Tuning an antibody Fv against a Coprococcus DUF551 protein

How should an antibody cover a surface where oily side chains sit among polar and charged ones? This site on a DUF551 domain-containing protein from Coprococcus posed that problem across a helix, strands and loops, where any polar group buried by the binder would have to give up water. Every structure and binding effect described here was computed, and none was measured.

Target sequence: MSNGWIPTTERLPDQREFIESYVQSAYAAEFLVTIEGADKATTLYYSQTGVWFDEQREPYKVVAWMPLPERYKG

Starting Fv: VH: EVQLVESGAEVKKPGSSVKVSCKASGYDFISDNMHWVRQAPGQGLEWMGGIIPLLGAAYYAQKFQGRVTITADESTSTAYMELSSLRSEDTAVYYCAREEFNTPGHLSVWGQGTTVTVSS VL: QSALTQPASVSGSLGQSVTISCTGTSSDIRYMERVSWYQQHPGKAPNLMIYEDKRPSGVSNRFSGSKSGNTASLTISGLQAEDEADYYCSSPDVDSGLVFGGGTKLTVL

A model of the two together, with the target as the first chain:
Amino acid sequence: MSNGWIPTTERLPDQREFIESYVQSAYAAEFLVTIEGADKATTLYYSQTGVWFDEQREPYKVVAWMPLPERYKG
Amino acid sequence: EVQLVESGAEVKKPGSSVKVSCKASGYDFISDNMHWVRQAPGQGLEWMGGIIPLLGAAYYAQKFQGRVTITADESTSTAYMELSSLRSEDTAVYYCAREEFNTPGHLSVWGQGTTVTVSS
Amino acid sequence: QSALTQPASVSGSLGQSVTISCTGTSSDIRYMERVSWYQQHPGKAPNLMIYEDKRPSGVSNRFSGSKSGNTASLTISGLQAEDEADYYCSSPDVDSGLVFGGGTKLTVL
């Protein structure tokens, strides 16, 4: 049973996923991630050359990712 | 076979502009990124910038910000790099190179290089 | 000044092995897992030899890549005359897209 997480060792975001998740102000995509060694999931940016980074432009090692869900519409 | 074929050598005067083309074949041009890397005589490789062709989203090394424009034309599978306000220090070989989007961070195929000479 | 440091030159005799190092000088490079190596013969375009620890199709198995901490290494075994070339490492960078090391000239004795 899949929980939606994609290990970075299996694959990284493709161009369609990148474009669909693109944040223009950051010049990067944004995904839900599991950072190596972290106890909880968070979000990070993903650059056009495949670097995972935060709002302070610090890079991180990511072990799994998935698209952010759509915002709540209810 | 994946190939990148660049436009011919250019001789330019200081203050002018040069536009180098890079025609791609053998892969889905829109699916991957294109980069521009230059090499001055006797020097190392210097990254200039890149583009995501589907978005038309170009990004540049800080050194070249304001002087370089990178574009892509999906209909002809061709990327372009234009460098303005040329100086003698811009004399170099200019390469285009393909980055496979799904395995990022490496340049899998390179063009043959375009020699640009800037002299009075 | 490059964020990736390579020795300016290395040498080895035919049939021997050599290792070329590439050391990150910033924390960004230290955590990157996608170092690539390029070979360049005089007058020619660079050619991708190694990305991480993998070899592109058509590259001899005499070439191998490894990483320990913030230092990546290209090892060339069974040196041949044709291996005499310049070698560049590269890594993605959050601010500059890609960065290249300064290059290493390999001389085969």
């Amino acid at each position: 049973m899949s929980n939606g997480w994609i290990p970075t060792t299996e694959r990284l975001p493709d161009q369609r996923e990148f474009i669909e998740s693109y944040v223009q102000s950051a010049y990067a995509a944004e995904f839900l991630v599991t950072i190596e060694g972290a106890d909880k999931a968070t979000t990070l940016y993903y650059s056009q050359t495949g670097v995972w980074f935060d709002e302070q432009r610090e890079p991180y090692k990511v072990v799994a990712w998935m698209p952010l869900p759509e915002r709540y519409k209810g | 076979e994946v190939q990148l074929v660049e436009s011919g050598a250019e001789v330019k005067k200081p203050g002018s502009s040069v536009k180098v083309s890079c025609k791609a074949s053998g892969y889905d041009f829109i699916s991957d990124n294109m980069h521009w890397v230059r090499q001055a005589p006797g020097q190392g490789l210097e990254w200039m910038g890149g583009i995501i062709p589907l978005l038309g989203a170009a990004y540049y090394a800080q050194k070249f910000q304001g002087r370089v424009t990178i574009t892509a034309d999906e209909s002809t599978s061709t990327a372009y790099m234009e460098l303005s306000s040329l100086r003698s220090e811009d004399t170099a070989v200019y390469y285009c190179a393909r980055e496979e989007f799904n395995t990022p961070g490496h340049l899998s195929v390179w063009g043959q290089g375009t020699t640009v000479t800037v002299s009075s | 000044q490059s964020a990736l440091t390579q020795p300016a030159s290395v040498s080895g005799s035919l049939g021997q092995s050599v290792t070329i190092s590439c050391t990150g000088t910033s924390s960004d490079i230290r955590y990157m897992e996608r170092v690539s190596w390029y070979q360049q013969h005089p007058g020619k375009a660079p050619n991708l030899m190694i990305y991480e620890d993998k070899r592109p199709s058509g590259v001899s198995n005499r070439f191998s890549g490894s990483k320990s901490g913030n230092t990546a290494s290209l090892t060339i075994s069974g040196l041949q005359a044709e291996d005499e070339a310049d070698y560049y490492c590269s890594s993605p960078d959050v601010d500059s897209g890609l960065v290249f090391g300064g290059g290493t000239k390999l001389t085969v004795l």

Numbering runs sequentially along each chain, not by an antibody scheme. Binder residues carry a VH or VL label, and unlabelled residues belong to the target. Each trial was compared with the parent sequence, meaning the best design up to that point.

1. The swap VL E33→F replaced a CDR-L1 glutamate that lay against target K61 and formed a salt bridge with it. Once it was introduced, the predicted interaction weakened greatly. No reliable bound structure emerged, but an uncharged ring was plausibly a poor substitute for an acid beside a lysine.

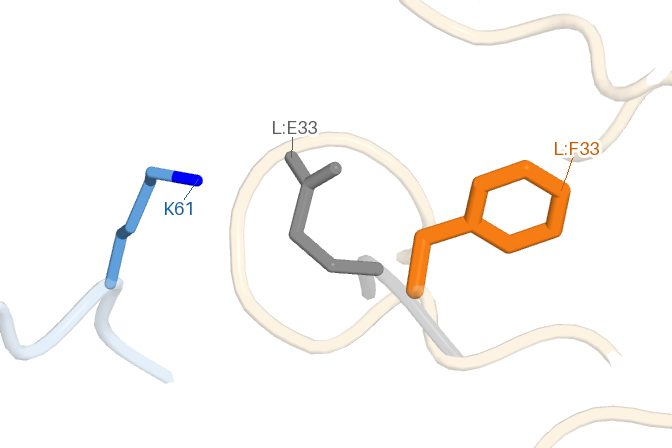
VL E33→F beside target K61, with the old side chain gray, the new one orange and the target residue blue. Each close-up shows one of several predicted models, with close polar atoms joined by dashes; only those that persist from model to model count as bonds in the text.

2. VH D32→Q was paired with VL V94→F. The aspartate had grazed target Q15, while the CDR-L3 valine rested on V51, F53 and R57, its backbone hydrogen-bonded to R57. With these swaps, the modelled hold loosened sharply. The complex could not be placed with confidence; the ring may have been too bulky, though neither swap was tested alone.

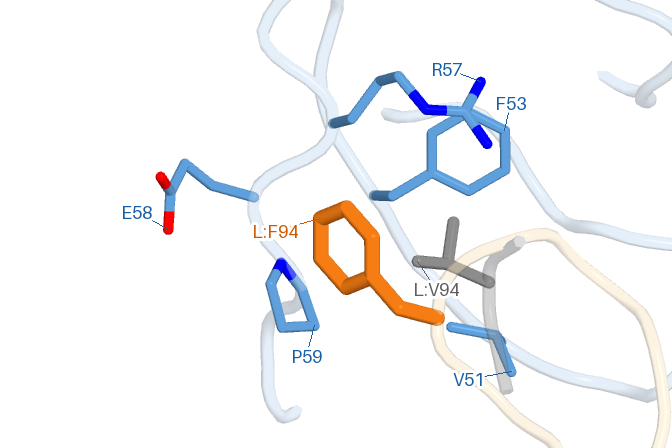
VL V94→F near target V51, F53 and R57.

3. VL P92→A and VL V94→A trimmed two CDR-L3 residues, the first touching target T49 and the second V51, F53 and R57. The resulting Fv was predicted to bind about equally well, and the parent sequence stayed. The alanines kept the T49 and F53 contacts and the backbone bond to R57, suggesting that small side chains sufficed. Elsewhere, VH Y59 gained a hydrogen bond to Q48 and VL E33 lost its salt bridge.

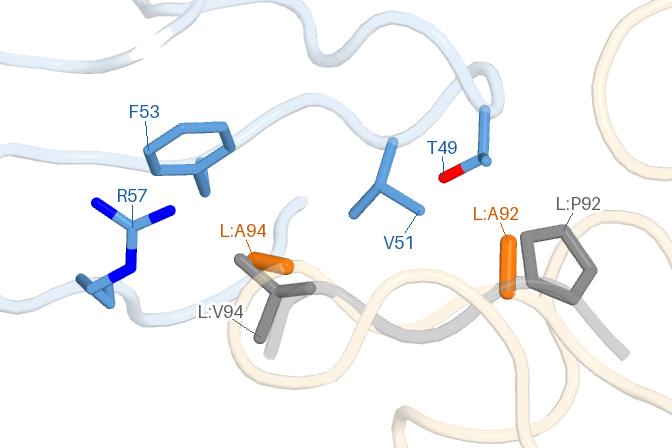
VL P92→A and VL V94→A with target T49, V51, F53 and R57.

4. VL E33→Q and VL R34→T altered the partner of target K61 and an arginine that hydrogen-bonded to the backbone of G50. For this pair, computed binding got far worse. There was no trustworthy pose to inspect, and this trial alone could not separate the effects of removing two neighboring CDR-L1 charges.

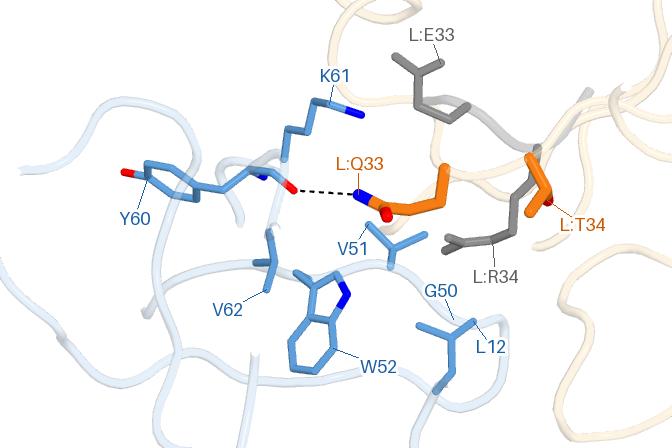
VL E33→Q and VL R34→T near target G50, V51 and K61.

5. VH I52→M changed a CDR-H2 residue touching target Q15, F18 and Q48, and VH F101→Y a CDR-H3 ring touching D14, Q15 and F18. The target was predicted to find this Fv an essentially unchanged partner, so neither swap was kept. Methionine preserved the old contacts, while tyrosine shifted to P13 and D14. New hydrogen bonds to Q15 elsewhere may have offset losses at T49 and G50.

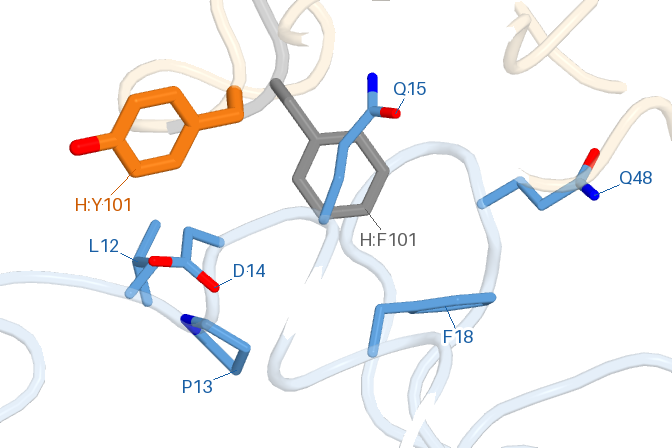
VH F101→Y among target P13, D14, Q15 and F18.

6. VL P92→E put an acid where proline had rested on target T49. Applied to the parent sequence, it strongly disfavored predicted binding. No dependable pose was found. Since alanine had been tolerated here, the added length and charge were likelier causes than loss of the proline ring.

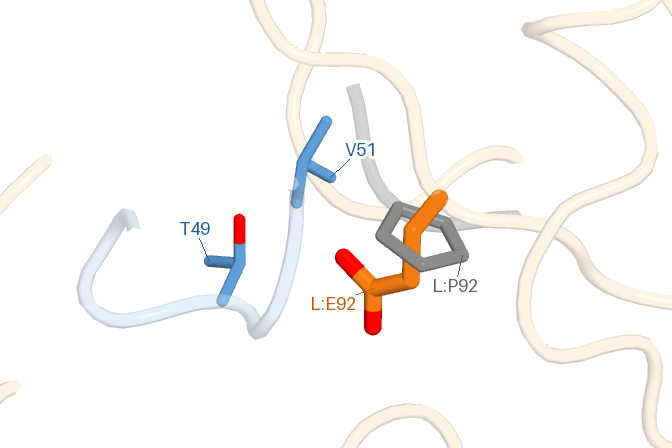
VL P92→E beside target T49 and V51.

7. VL R34→T, now alone, removed the arginine that touched target G50 and bonded to its backbone. Once it was introduced, the computed interaction persisted much as before, and the parent sequence was retained. Threonine made no consistent target contact. The arginine therefore seemed dispensable, which pointed to VL E33→Q, alone or in combination, as the trouble in trial 4.

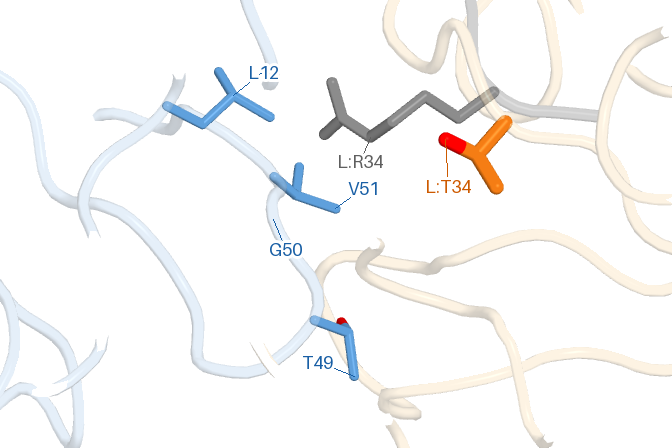
VL R34→T near target T49, G50 and V51.

8. VH I30→T came with VH F101→K. The CDR-H1 isoleucine had bonded to target Q15 through its backbone, and the ring had covered D14, Q15 and F18. With both swaps, the modelled hold tightened, and this became the parent sequence. Lysine kept those three contacts and added a hydrogen bond to the Q48 backbone, threonine only brushed Q15, and VH N33 gained a bond to Q15. The new polar contacts may have helped, but neither swap could be credited separately.

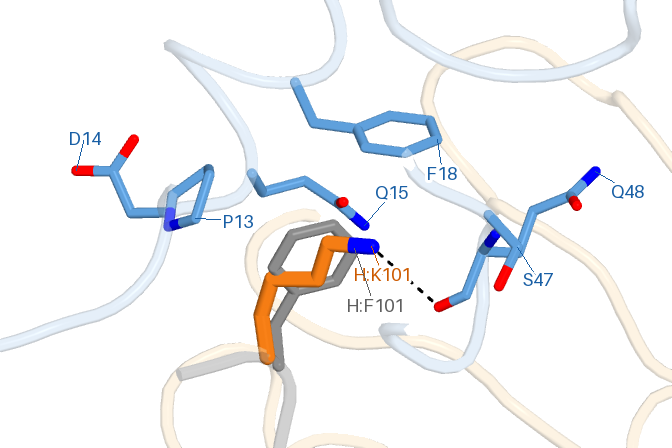
VH F101→K with target D14, Q15, F18 and Q48.

9. VH I52→L moved the branch of a side chain that now touched target F18 and Q48. With that swap made, the Fv was predicted to bind worse. Leucine met Q15 and I19 instead, VH K101 lost contact with D14 and F18, and VH N33 lost its bond to Q15. As the two side chains are isomers, shape probably mattered, perhaps through poorer coverage of F18.

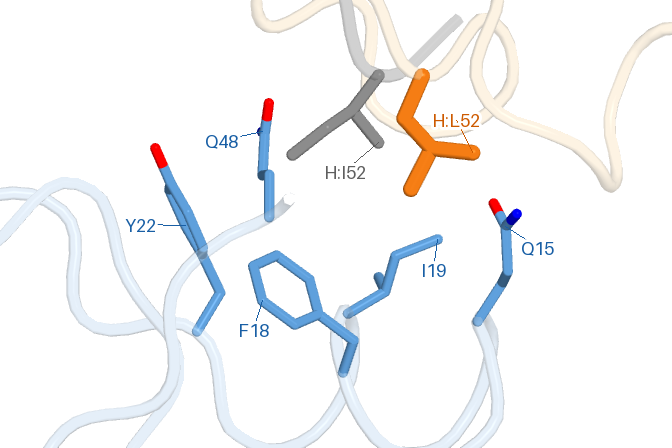
VH I52→L among target Q15, F18, I19 and Q48.

10. VH E99→M replaced a CDR-H3 acid lying against target T49, and VH K101→F restored the ring where lysine had touched D14, Q15, F18 and the Q48 backbone. The target was predicted to find this a tighter partner, and both swaps went forward. Methionine still met T49, and phenylalanine kept the lysine's packing without its hydrogen bond. VH P104 regained T49, and the VH T30 backbone bonded to Q15. Avoiding a partly buried acid was a plausible benefit, although the swaps were not separated.

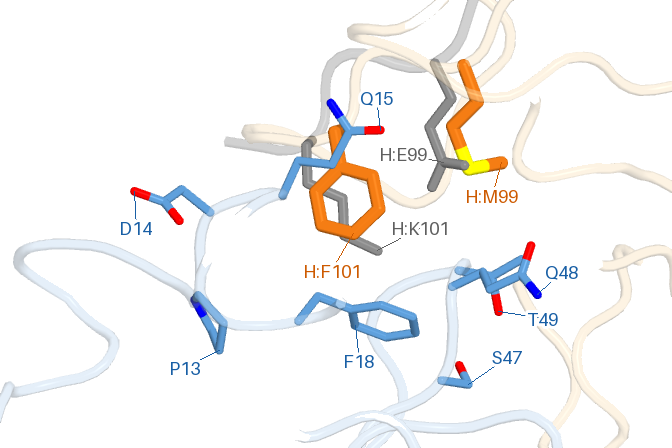
VH E99→M and VH K101→F with target D14, Q15, F18 and T49.

11. VH I52→F put an aromatic ring where isoleucine touched target F18 and Q48. Applied to the parent sequence, it favored computed binding and was carried forward. The ring spanned Q15, F18 and I19, and VL S96 gained a hydrogen bond to the Q48 backbone. Unlike leucine, phenylalanine reached I19 without giving up F18, so broader coverage of the helix was the likely advantage.

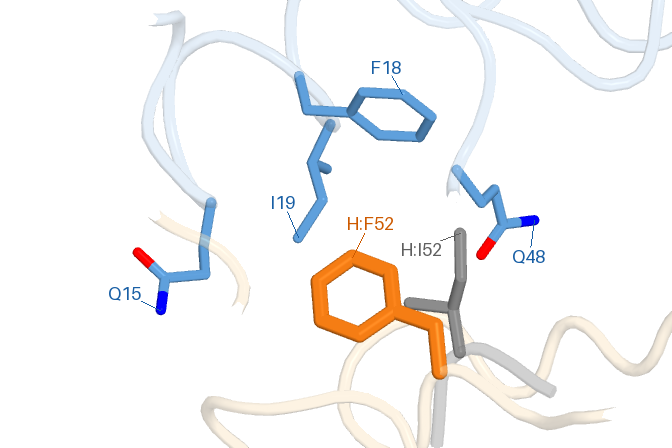
VH I52→F among target Q15, F18, I19 and Q48.

12. VH F101→Y added a hydroxyl to the ring lying on target D14, Q15 and F18. Once it was introduced, the predicted interaction weakened. Tyrosine touched the same residues, so the contacts did not explain the result. The hydroxyl may have been costly to bury, a cost perhaps masked by the different background in trial 5.

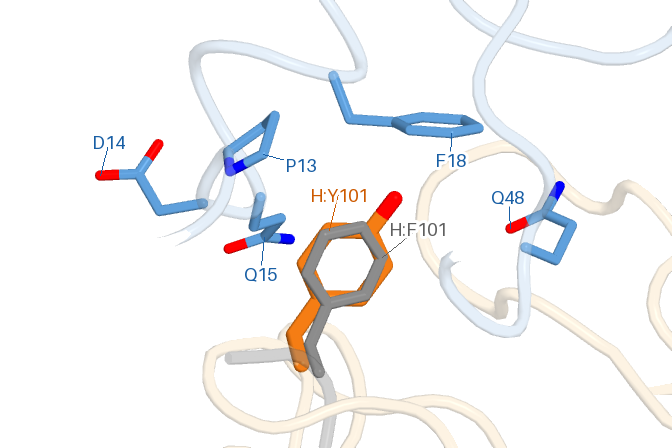
VH F101→Y beside target D14, Q15 and F18.

13. VH G105→P was combined with VL S96→P. The CDR-H3 glycine had skimmed target T49, while the CDR-L3 serine touched Q48 and bonded to its backbone. With these swaps, the modelled hold loosened greatly. Both prolines merely grazed T49, the bonds to Q48 from the serine and VH N33 disappeared, and VH P104 left L12 and T49. Lost hydrogen bonds or stiffened loops could have been responsible.

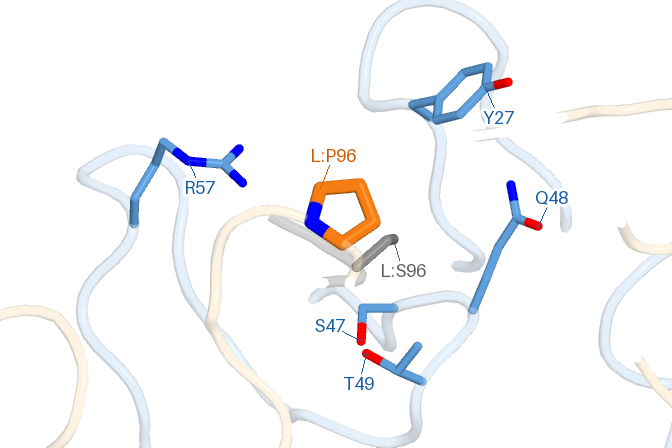
VL S96→P near target S47, Q48 and T49.

14. VH N102→F and VL R34→L replaced a CDR-H3 asparagine lightly touching target L12 through Q15 and the arginine bonded to G50. This Fv was predicted to bind far worse. Phenylalanine scarcely reached Q15, leucine settled on T49, and contacts from VH Y59 to Q48, VH P104 to L12 and VL E33 to K61 fell away as others formed. The scattered changes suggested a shifted pose, attributable to neither swap alone.

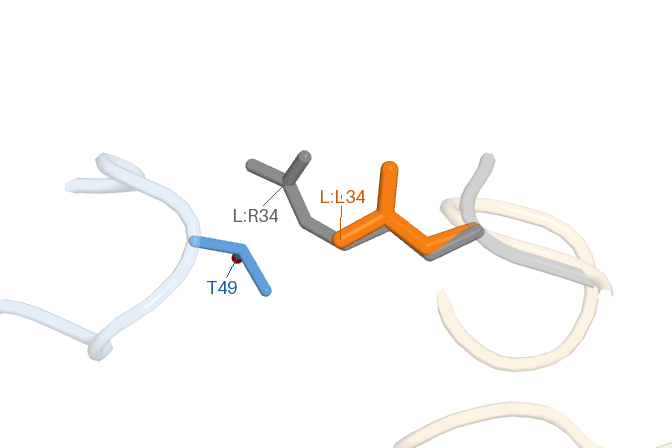
VL R34→L beside target T49, with the old binder laid onto the new pose.

15. VH F101→Y was joined by VL Y31→H, altering the ring on target D14, Q15 and F18 and a CDR-L1 tyrosine resting on P59. For this pair, computed binding got far worse. The new tyrosine moved to P13 and D14, histidine found no stable contact, and both the K61 salt bridge and the bond from VL S96 to Q48 were lost. The drop exceeded that of trial 12, suggesting an added cost from the histidine.

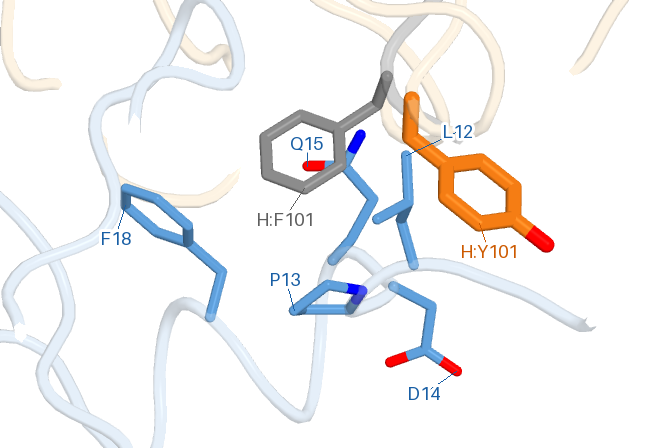
VH F101→Y near target P13, D14, Q15 and F18.

The best design overall came from trial 11. It carried VH I30→T, VH I52→F and VH E99→M, and was predicted to bind far better than the starting Fv.

Final Fv: VH: EVQLVESGAEVKKPGSSVKVSCKASGYDFTSDNMHWVRQAPGQGLEWMGGIFPLLGAAYYAQKFQGRVTITADESTSTAYMELSSLRSEDTAVYYCARMEFNTPGHLSVWGQGTTVTVSS VL: QSALTQPASVSGSLGQSVTISCTGTSSDIRYMERVSWYQQHPGKAPNLMIYEDKRPSGVSNRFSGSKSGNTASLTISGLQAEDEADYYCSSPDVDSGLVFGGGTKLTVL

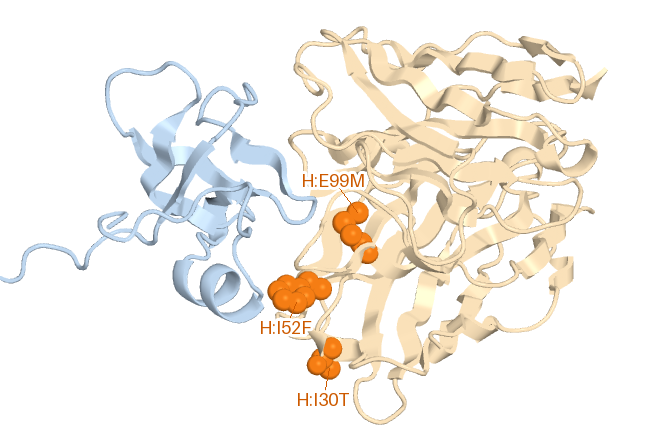
The whole final complex, with the target pale blue, the binder pale orange and the side chains that differ from the start as orange spheres.

The predictions favored broad nonpolar coverage of the target helix, with VH F52 across Q15, F18 and I19, VH F101 on D14, Q15 and F18, and VH L54 and VH L55 on I19. Around target T49 they favored uncharged neighbors: VH M99, VH P104 and a small residue at VL 92. The preferred design also met Q48 with hydrogen bonds from VH N33 and VL S96, laid VL Y31 on P59, and paired VL E33, VL D95 and VL R30 with K61, R57 and E58, respectively.

The clearest things to avoid were leucine at VH 52, tyrosine at VH 101, glutamate at VL 92 and replacement of the acid at VL 33. Paired swaps also argued, less conclusively, against a large ring at VL 94 or VH 102 and against prolines at VL 96 and VH 105.